Side-chain replacements in a minibinder against a Roseobacteraceae MarR regulator

The target was a MarR family transcriptional regulator from Roseobacteraceae.

Target sequence: MADAARGLMFFLRDLPDLDMIAGFGPATGGADPDAILSQLNALRDASLRLRRIERFLSSHGFSQAQFLTIMVIVREPGRDALSPAEIAARLDVSRPVLSKMLVTMERNGLVTRLADKTDGRRSEISPTTEGRARFDALLPGYFEALMSPLPQT

Starting binder: SMTREEEGEAFFEAFSQVPYIAYEAKLRQGLSVAGVDVGDTDGFTPEDIAQIKRDARREYEASVAALRRRIDATLAAE

The two are predicted to dock like this:
């Protein structure tokens, strides 16, 4: 809703001016006002880009976390599967929470579990042929959402 | 022109956005793992989702309180 977006997005629409920043130097530890404004703009840009990415992926039925799960596996050098612990570490989520998501992804045909050859209780996760095809099909739109110019203020 | 107190409130409003962006990022990540963004929360209870929300909110509230204290100290030192 536009009202919620406006209330949450004050910072993302309008940046504070340099005089406001300079007037509260002690509260910022005396940092250079121009450097602060540059960092605030970078945070605004990152927030807006993350929202575009989420909207793009969800409009295609793919959660951002599910997409990133496949991405971290695909991009691992010399590997085509990762353990749940390795995936959880790369996504910075707890192992129990990740395990619940992986059950859903497996049920939906996006990933499969492969037995770990050194320990049959430790399975590795690999994209299915369909999961990889869906990931590959979305990758150009993902990068478009990431790289497109942001609306001017 | 603004009073010093009014300037402090404007500064607070502008800079509370910093912890807010961190809060929003943490919340969006957790809800995405739970499948909320795609309407498929299979495997996650309502309590799991409520806990995700509480965790993100807790850090945000602490950060906002810390920001308020720094502004108050700045005004008091003048």
């Amino acid at each position: 809703m536009a009202d919620a977006a406006r209330g949450l997005m004050f910072f993302l629409r309008d940046l504070p001016d340099l005089d406001m920043i300079a007037g509260f130097g002690p509260a910022t530890g005396g940092a250079d006002p121009d450097a602060i404004l540059s960092q605030l703009n970078a945070l605004r840009d990152a927030s807006l880009r993350l929202r575009r990415i989420e909207r793009f992926l969800s409009s295609h039925g793919f959660s951002q976390a599910q997409f990133l799960t496949i991405m971290v596996i695909v991009r691992e050098p010399g590997r085509d599967a990762l353990s749940p612990a390795e995936i959880a570490a790369r996504l910075d989520v707890s192992r129990p929470v990740l395990s619940k998501m992986l059950v859903t992804m497996e049920r939906n045909g996006l990933v499969t579990r492969l037995a770990d050859k050194t320990d049959g209780r430790r399975s590795e996760i690999s994209p299915t042929t369909e999961g990889r095809a869906r990931f590959d099909a979305l990758l150009p739109g993902y990068f478009e959402a990431l790289m497109s110019p942001l609306p001017q203020t | 022109s603004m009073t010093r107190e009014e300037e402090g409130e404007a500064f607070f409003e502008a800079f509370s956005q910093v912890p807010y962006i961190a809060y929003e990022a943490k919340l969006r990540q957790g809800l995405s793992v739970a499948g909320v963004d795609v309407g498929d929360t299979d495997g996650f209870t309502p309590e799991d989702i409520a806990q995700i929300k509480r965790d993100a909110r807790r850090e945000y509230e602490a950060s906002v309180a810390a920001l308020r204290r720094r502004i108050d100290a700045t005004l008091a030192a003048e």

Every structure here, and every gain, loss or tie, was computed rather than measured.

1. A10T+V38I+R70D. In the binder, A10 grazed target M20, loop residue V38 lay against target S58, G61, F62 and S63, and R70 hydrogen-bonded to the target's A27 backbone. The variant ranked lower than the start. T10 and I38 kept similar contacts, but D70 had no steady partner, and binder R4 and F11 lost contacts around target M20 to F24. Aspartate probably could not replace arginine's long hydrogen-bond donor, though that replacement was not isolated.

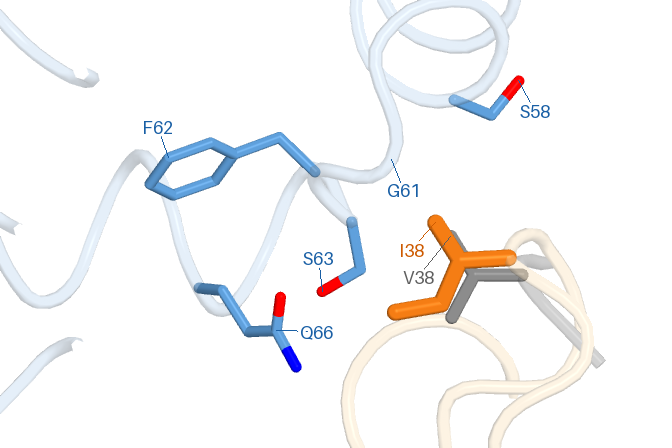
V38I beside target S58, G61, F62 and S63, with the old side chain gray, the new one orange and target residues blue. Here and below, any dashes link polar atoms that lie close in one sampled model; the text counts only contacts that most of the models share.

2. E7W+Q29D. Both sat in the binder's first helix, E7 against target F24, and Q29 against target V93 with a hydrogen bond to the L91 backbone. Predicted binding was far weaker, and no reliable complex emerged. Burying a charge beside those hydrophobic residues may have been costly, as may tryptophan's bulk.

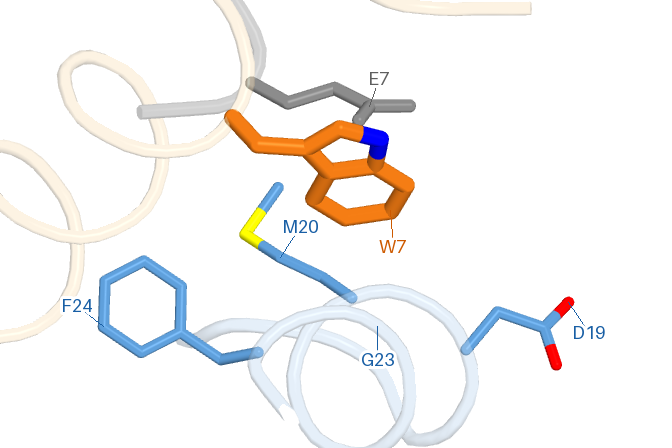
E7W near target M20, G23 and F24.

3. Q17N+Y20L+E78H. Binder Q17 hydrogen-bonded to the backbone of target F11 and L12, Y20 rested on target L8, and terminal E78 brushed target G23. This came out far behind in the prediction. The binder could not be placed with confidence, so no new contacts explained the drop.

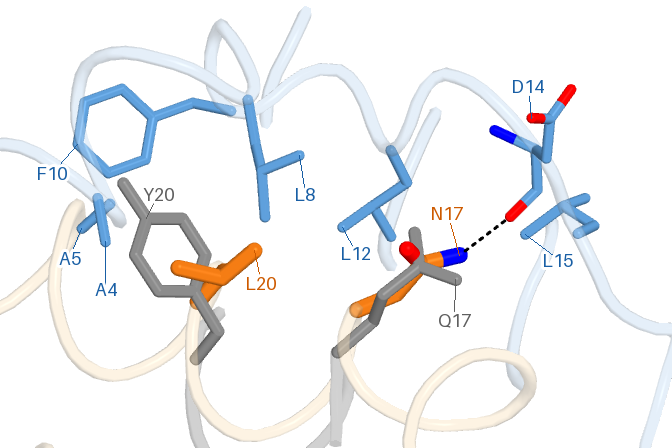
Q17N and Y20L near target L8, F10 and L12.

4. E7S+V18L. In the first helix, E7 touched target F24 and V18 touched target L43. The variant ranked far lower, with no dependable binding arrangement. Serine may have been too short or leucine too large, but the effects could not be separated.

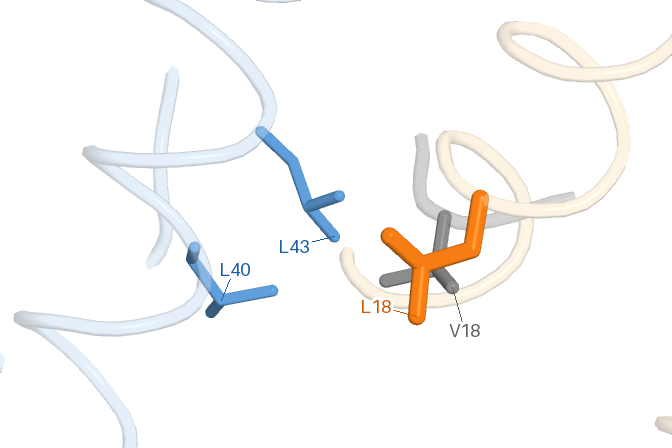
V18L facing target L40 and L43.

5. Q17V+Y20L. These replaced the binder's hydrogen-bonding partner for target F11 and L12 and its ring on target L8. Predicted binding was much weaker, again without a trustworthy structure. Valine's side chain cannot hydrogen-bond, but Y20L, shared with variant 3, was an equally plausible cause.

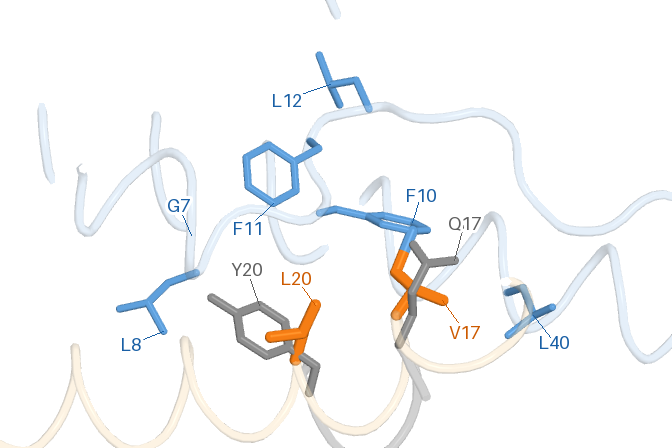
Q17V and Y20L near target L8, F11 and L12.

6. Q17N+R70E. Both original residues hydrogen-bonded to target backbone, Q17 at F11 and L12, and second-helix R70 at A27. The pair ranked far lower, and placement was uncertain. This time Y20 was intact, which suggested that glutamine's reach, arginine's donor groups or both mattered.

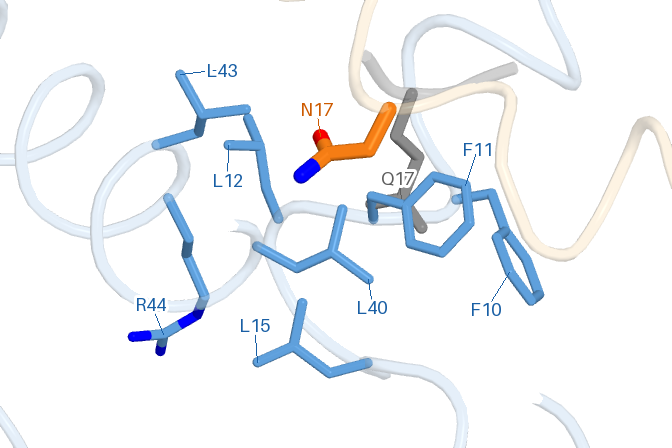
Q17N near target F11, L12 and L15.

7. G43D+I71V. G43, in the binder's connecting loop, only skimmed target K100, while second-helix I71 leaned on target F24. The variant came out ahead in the prediction and became the working design, with both replacements carried forward. D43 hydrogen-bonded to target T104 and formed a salt bridge with R107, partners that binder D42 gave up. V71 still touched F24. A better-placed carboxylate was the likely benefit, although it was never tested alone.

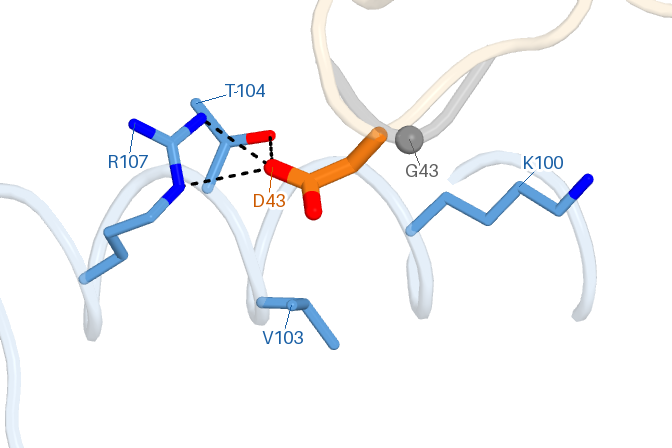
G43D beside target K100, V103, T104 and R107.

8. E24L+D40F. First-helix E24 formed a salt bridge with target R51, and loop residue D40 paired with target R107 and hydrogen-bonded to N108. Predicted binding was weaker than for the working design. L24 found no steady partner, and F40 lay against target T104. Binder D42 regained R107, but hydrophobic side chains apparently made poor substitutes opposite these arginines.

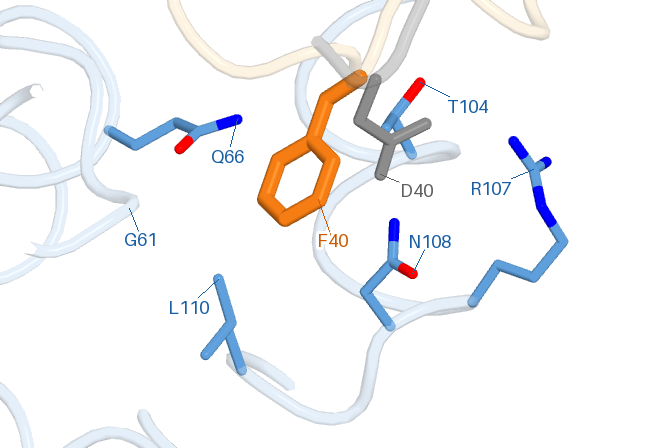
D40F near target T104, R107 and N108.

9. E24Q+F44L+D48V. Besides E24's bridge to target R51, this involved loop residue F44, resting on target K100 and M101, and second-helix D48, paired with K100. It ranked far lower. Q24 touched target L8 instead, L44 lost steady contact, V48 hardly reached K100, and binder D43 let go of target T104. Removing acids and an aromatic ring together probably loosened the interface in several places.

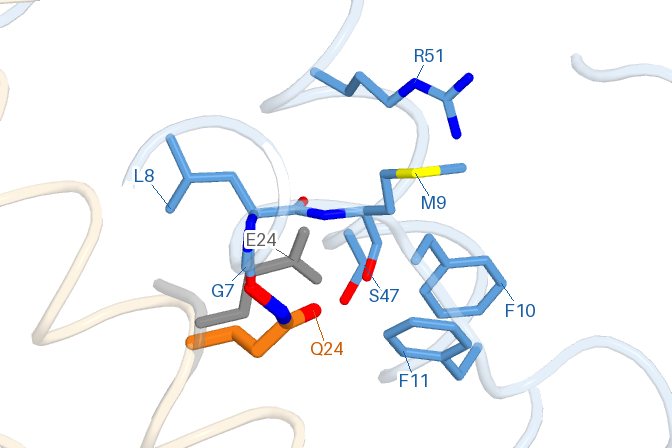
E24Q with target L8, S47 and R51.

10. F11Y+D48E+L75T. Binder F11 nestled among target M20, F24, A27 and T28, D48 paired with target K100, and L75 touched target F24. The prediction put this variant far behind. E48 kept the salt bridge, but Y11 retained only A27, T75 lost steady contact, and binder R4 and E7 came off F24. Added hydroxyl groups likely suited this hydrophobic patch poorly.

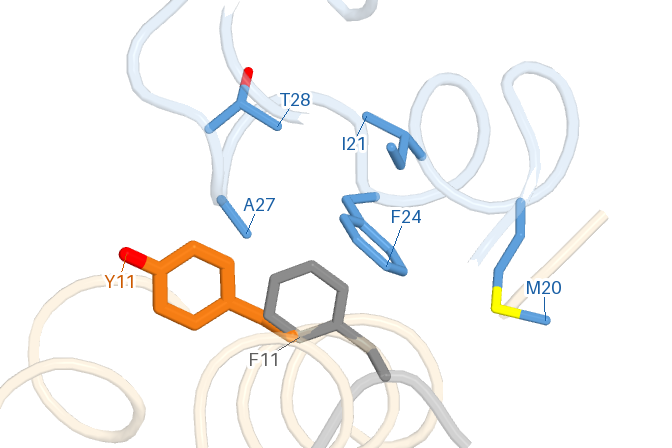
F11Y among target M20, F24, A27 and T28.

11. F15Y+V33F. In the first helix, F15 contacted target P16, I21, I36 and L40, while V33 contacted target A65, V93, V97 and M101. The ranking was essentially unchanged, and neither replacement was kept. Y15 traded P16 and I21 for target T28. F33 added target L91, while binder Q29 lost its hydrogen bond there, so gains and losses may have cancelled.

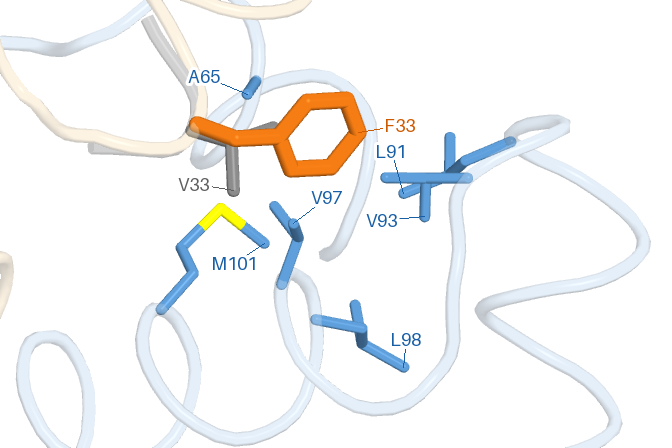
V33F among target A65, L91, V93, V97 and M101.

12. A10I+F15Y. A10 lay at the edge of target M20, and F15 spanned target P16, I21, I36 and L40. The variant ranked lower. I10 gained nothing, Y15 touched only target T28 and I36, and binder F11 lost M20. That loss had also accompanied A10T, hinting that a branched residue at position 10 disturbed its neighbor.

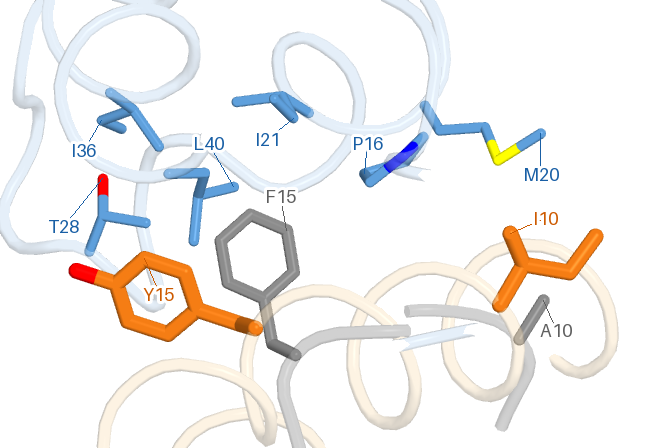
F15Y and A10I near target P16, M20, T28 and I36.

13. A14K+F15M+Q29W. Binder A14 touched target P16, F15 occupied the adjacent hydrophobic patch, and Q29 hydrogen-bonded to the target's L91 backbone. Predicted binding was stronger, and all three replacements entered the working design. K14 reached target M20 as well as P16, while M15 kept only L40. W29 spread across target Q64, A65, L68, L91 and V93. Covering that largely nonpolar surface plausibly outweighed the lost hydrogen bond, though no replacement could be credited individually.

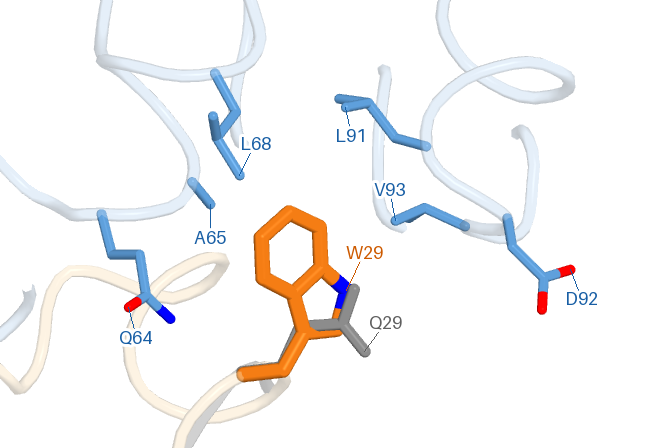
Q29W against target Q64, A65, L68, L91 and V93.

14. I21E+R28H+D48E. Binder I21 contacted target L12, L43 and S47, R28 paired with target E54 but sat near the like-charged R51, and D48 paired with target K100. This came out about level and was not adopted. E21 hydrogen-bonded to S47 and bridged to R51, H28 hydrogen-bonded to E54, and E48 held K100. The new polar contacts may have just offset the lost L43 contact and E54 salt bridge.

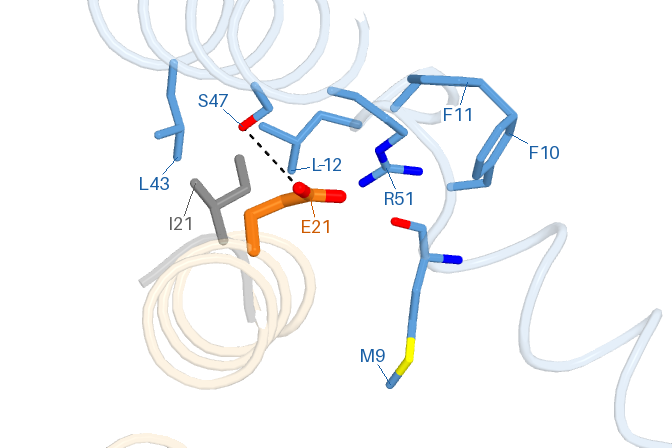
I21E near target L12, L43, S47 and R51.

15. R4Y+I21T+D48Y. R4 hydrogen-bonded to the target's G23 backbone and lay on F24, I21 contacted target L12, L43 and S47, and D48 bridged to target K100. The variant fell behind in the prediction. Y4 kept only F24, T21 scarcely reached L43 and S47, and Y48 moved to target V97. Unlike in variant 14, no new polar contacts compensated, which probably explained the decline.

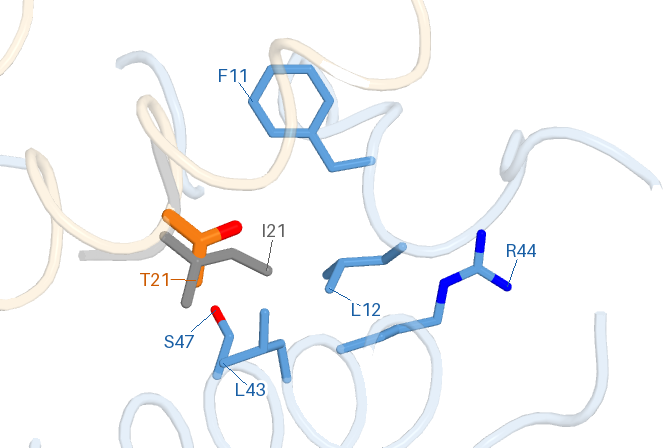
I21T near target L12, L43 and S47.

16. L75V+E78D. At the binder's C-terminal end, L75 touched target F24 and E78 grazed target G23. Predicted binding was about the same, so the working design stayed. V75 kept F24, binder V71 also touched it, and D78 had no steady contact. A smaller nonpolar residue seemed sufficient at position 75.

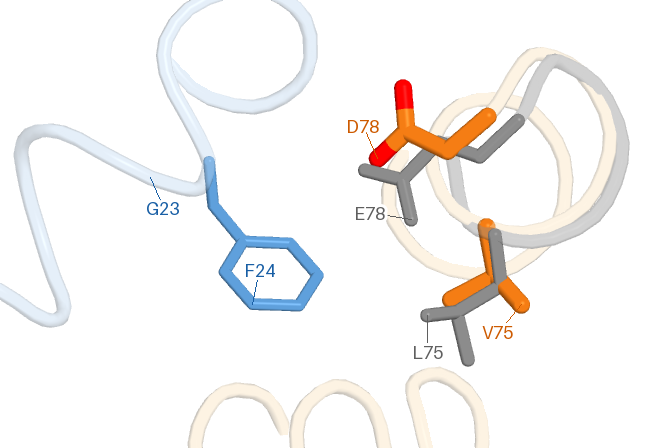
L75V and E78D beside target G23 and F24.

17. D40Q+T41S. In the loop, D40 engaged target R107 and N108, while T41 had no steady partner. The variant ranked about equally and was not kept. Q40 hydrogen-bonded to target Q66 and N108, and S41 remained free. The salt bridge from position 40 appeared dispensable when polar contacts replaced it, perhaps because binder D43 still served R107.

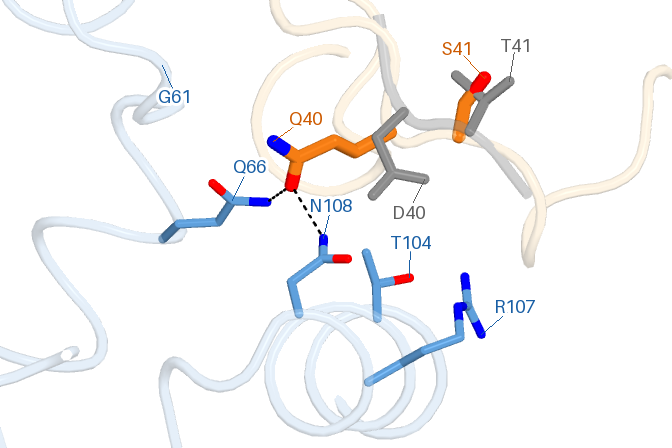
D40Q and T41S near target Q66, R107 and N108.

The best design was variant 13, carrying A14K+F15M+Q29W+G43D+I71V. It ranked far higher than the start, with a confidently predicted interface.

Final binder: SMTREEEGEAFFEKMSQVPYIAYEAKLRWGLSVAGVDVGDTDDFTPEDIAQIKRDARREYEASVAALRRRVDATLAAE

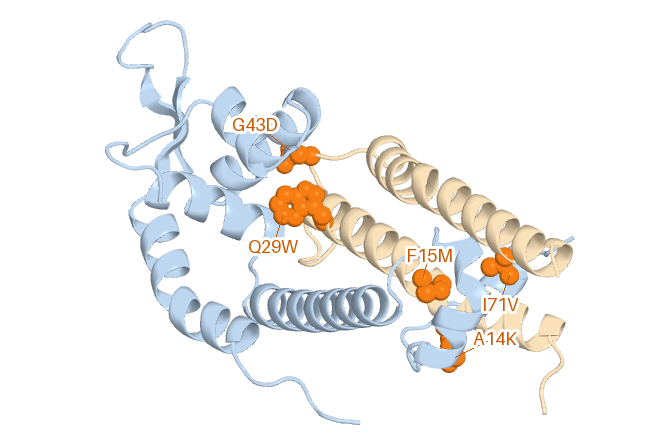
The final complex, with the target pale blue, the binder pale orange and side chains that differ from the start as orange spheres.

For this target, the predictions favored nonpolar cover on the hydrophobic patches: binder F11 and a nonpolar residue at 75 around target F24, W29 with V33 around target A65, and F44 at target K100 and M101. They also favored acids opposite basic residues, namely E24 for target R51, D43 for R107, and aspartate or glutamate at 48 for K100. Position 40 accepted an acid or an amide.

Binder R4, E7, Q17, V18, Y20 and R70 looked safest left alone. The predictions disfavored variants with branched residues at 10, hydroxyls at 11 and 75, an acid at 29 or 70, or hydrophobic residues in place of the interface acids. Since replacements always came in groups, each single-position preference remained an inference.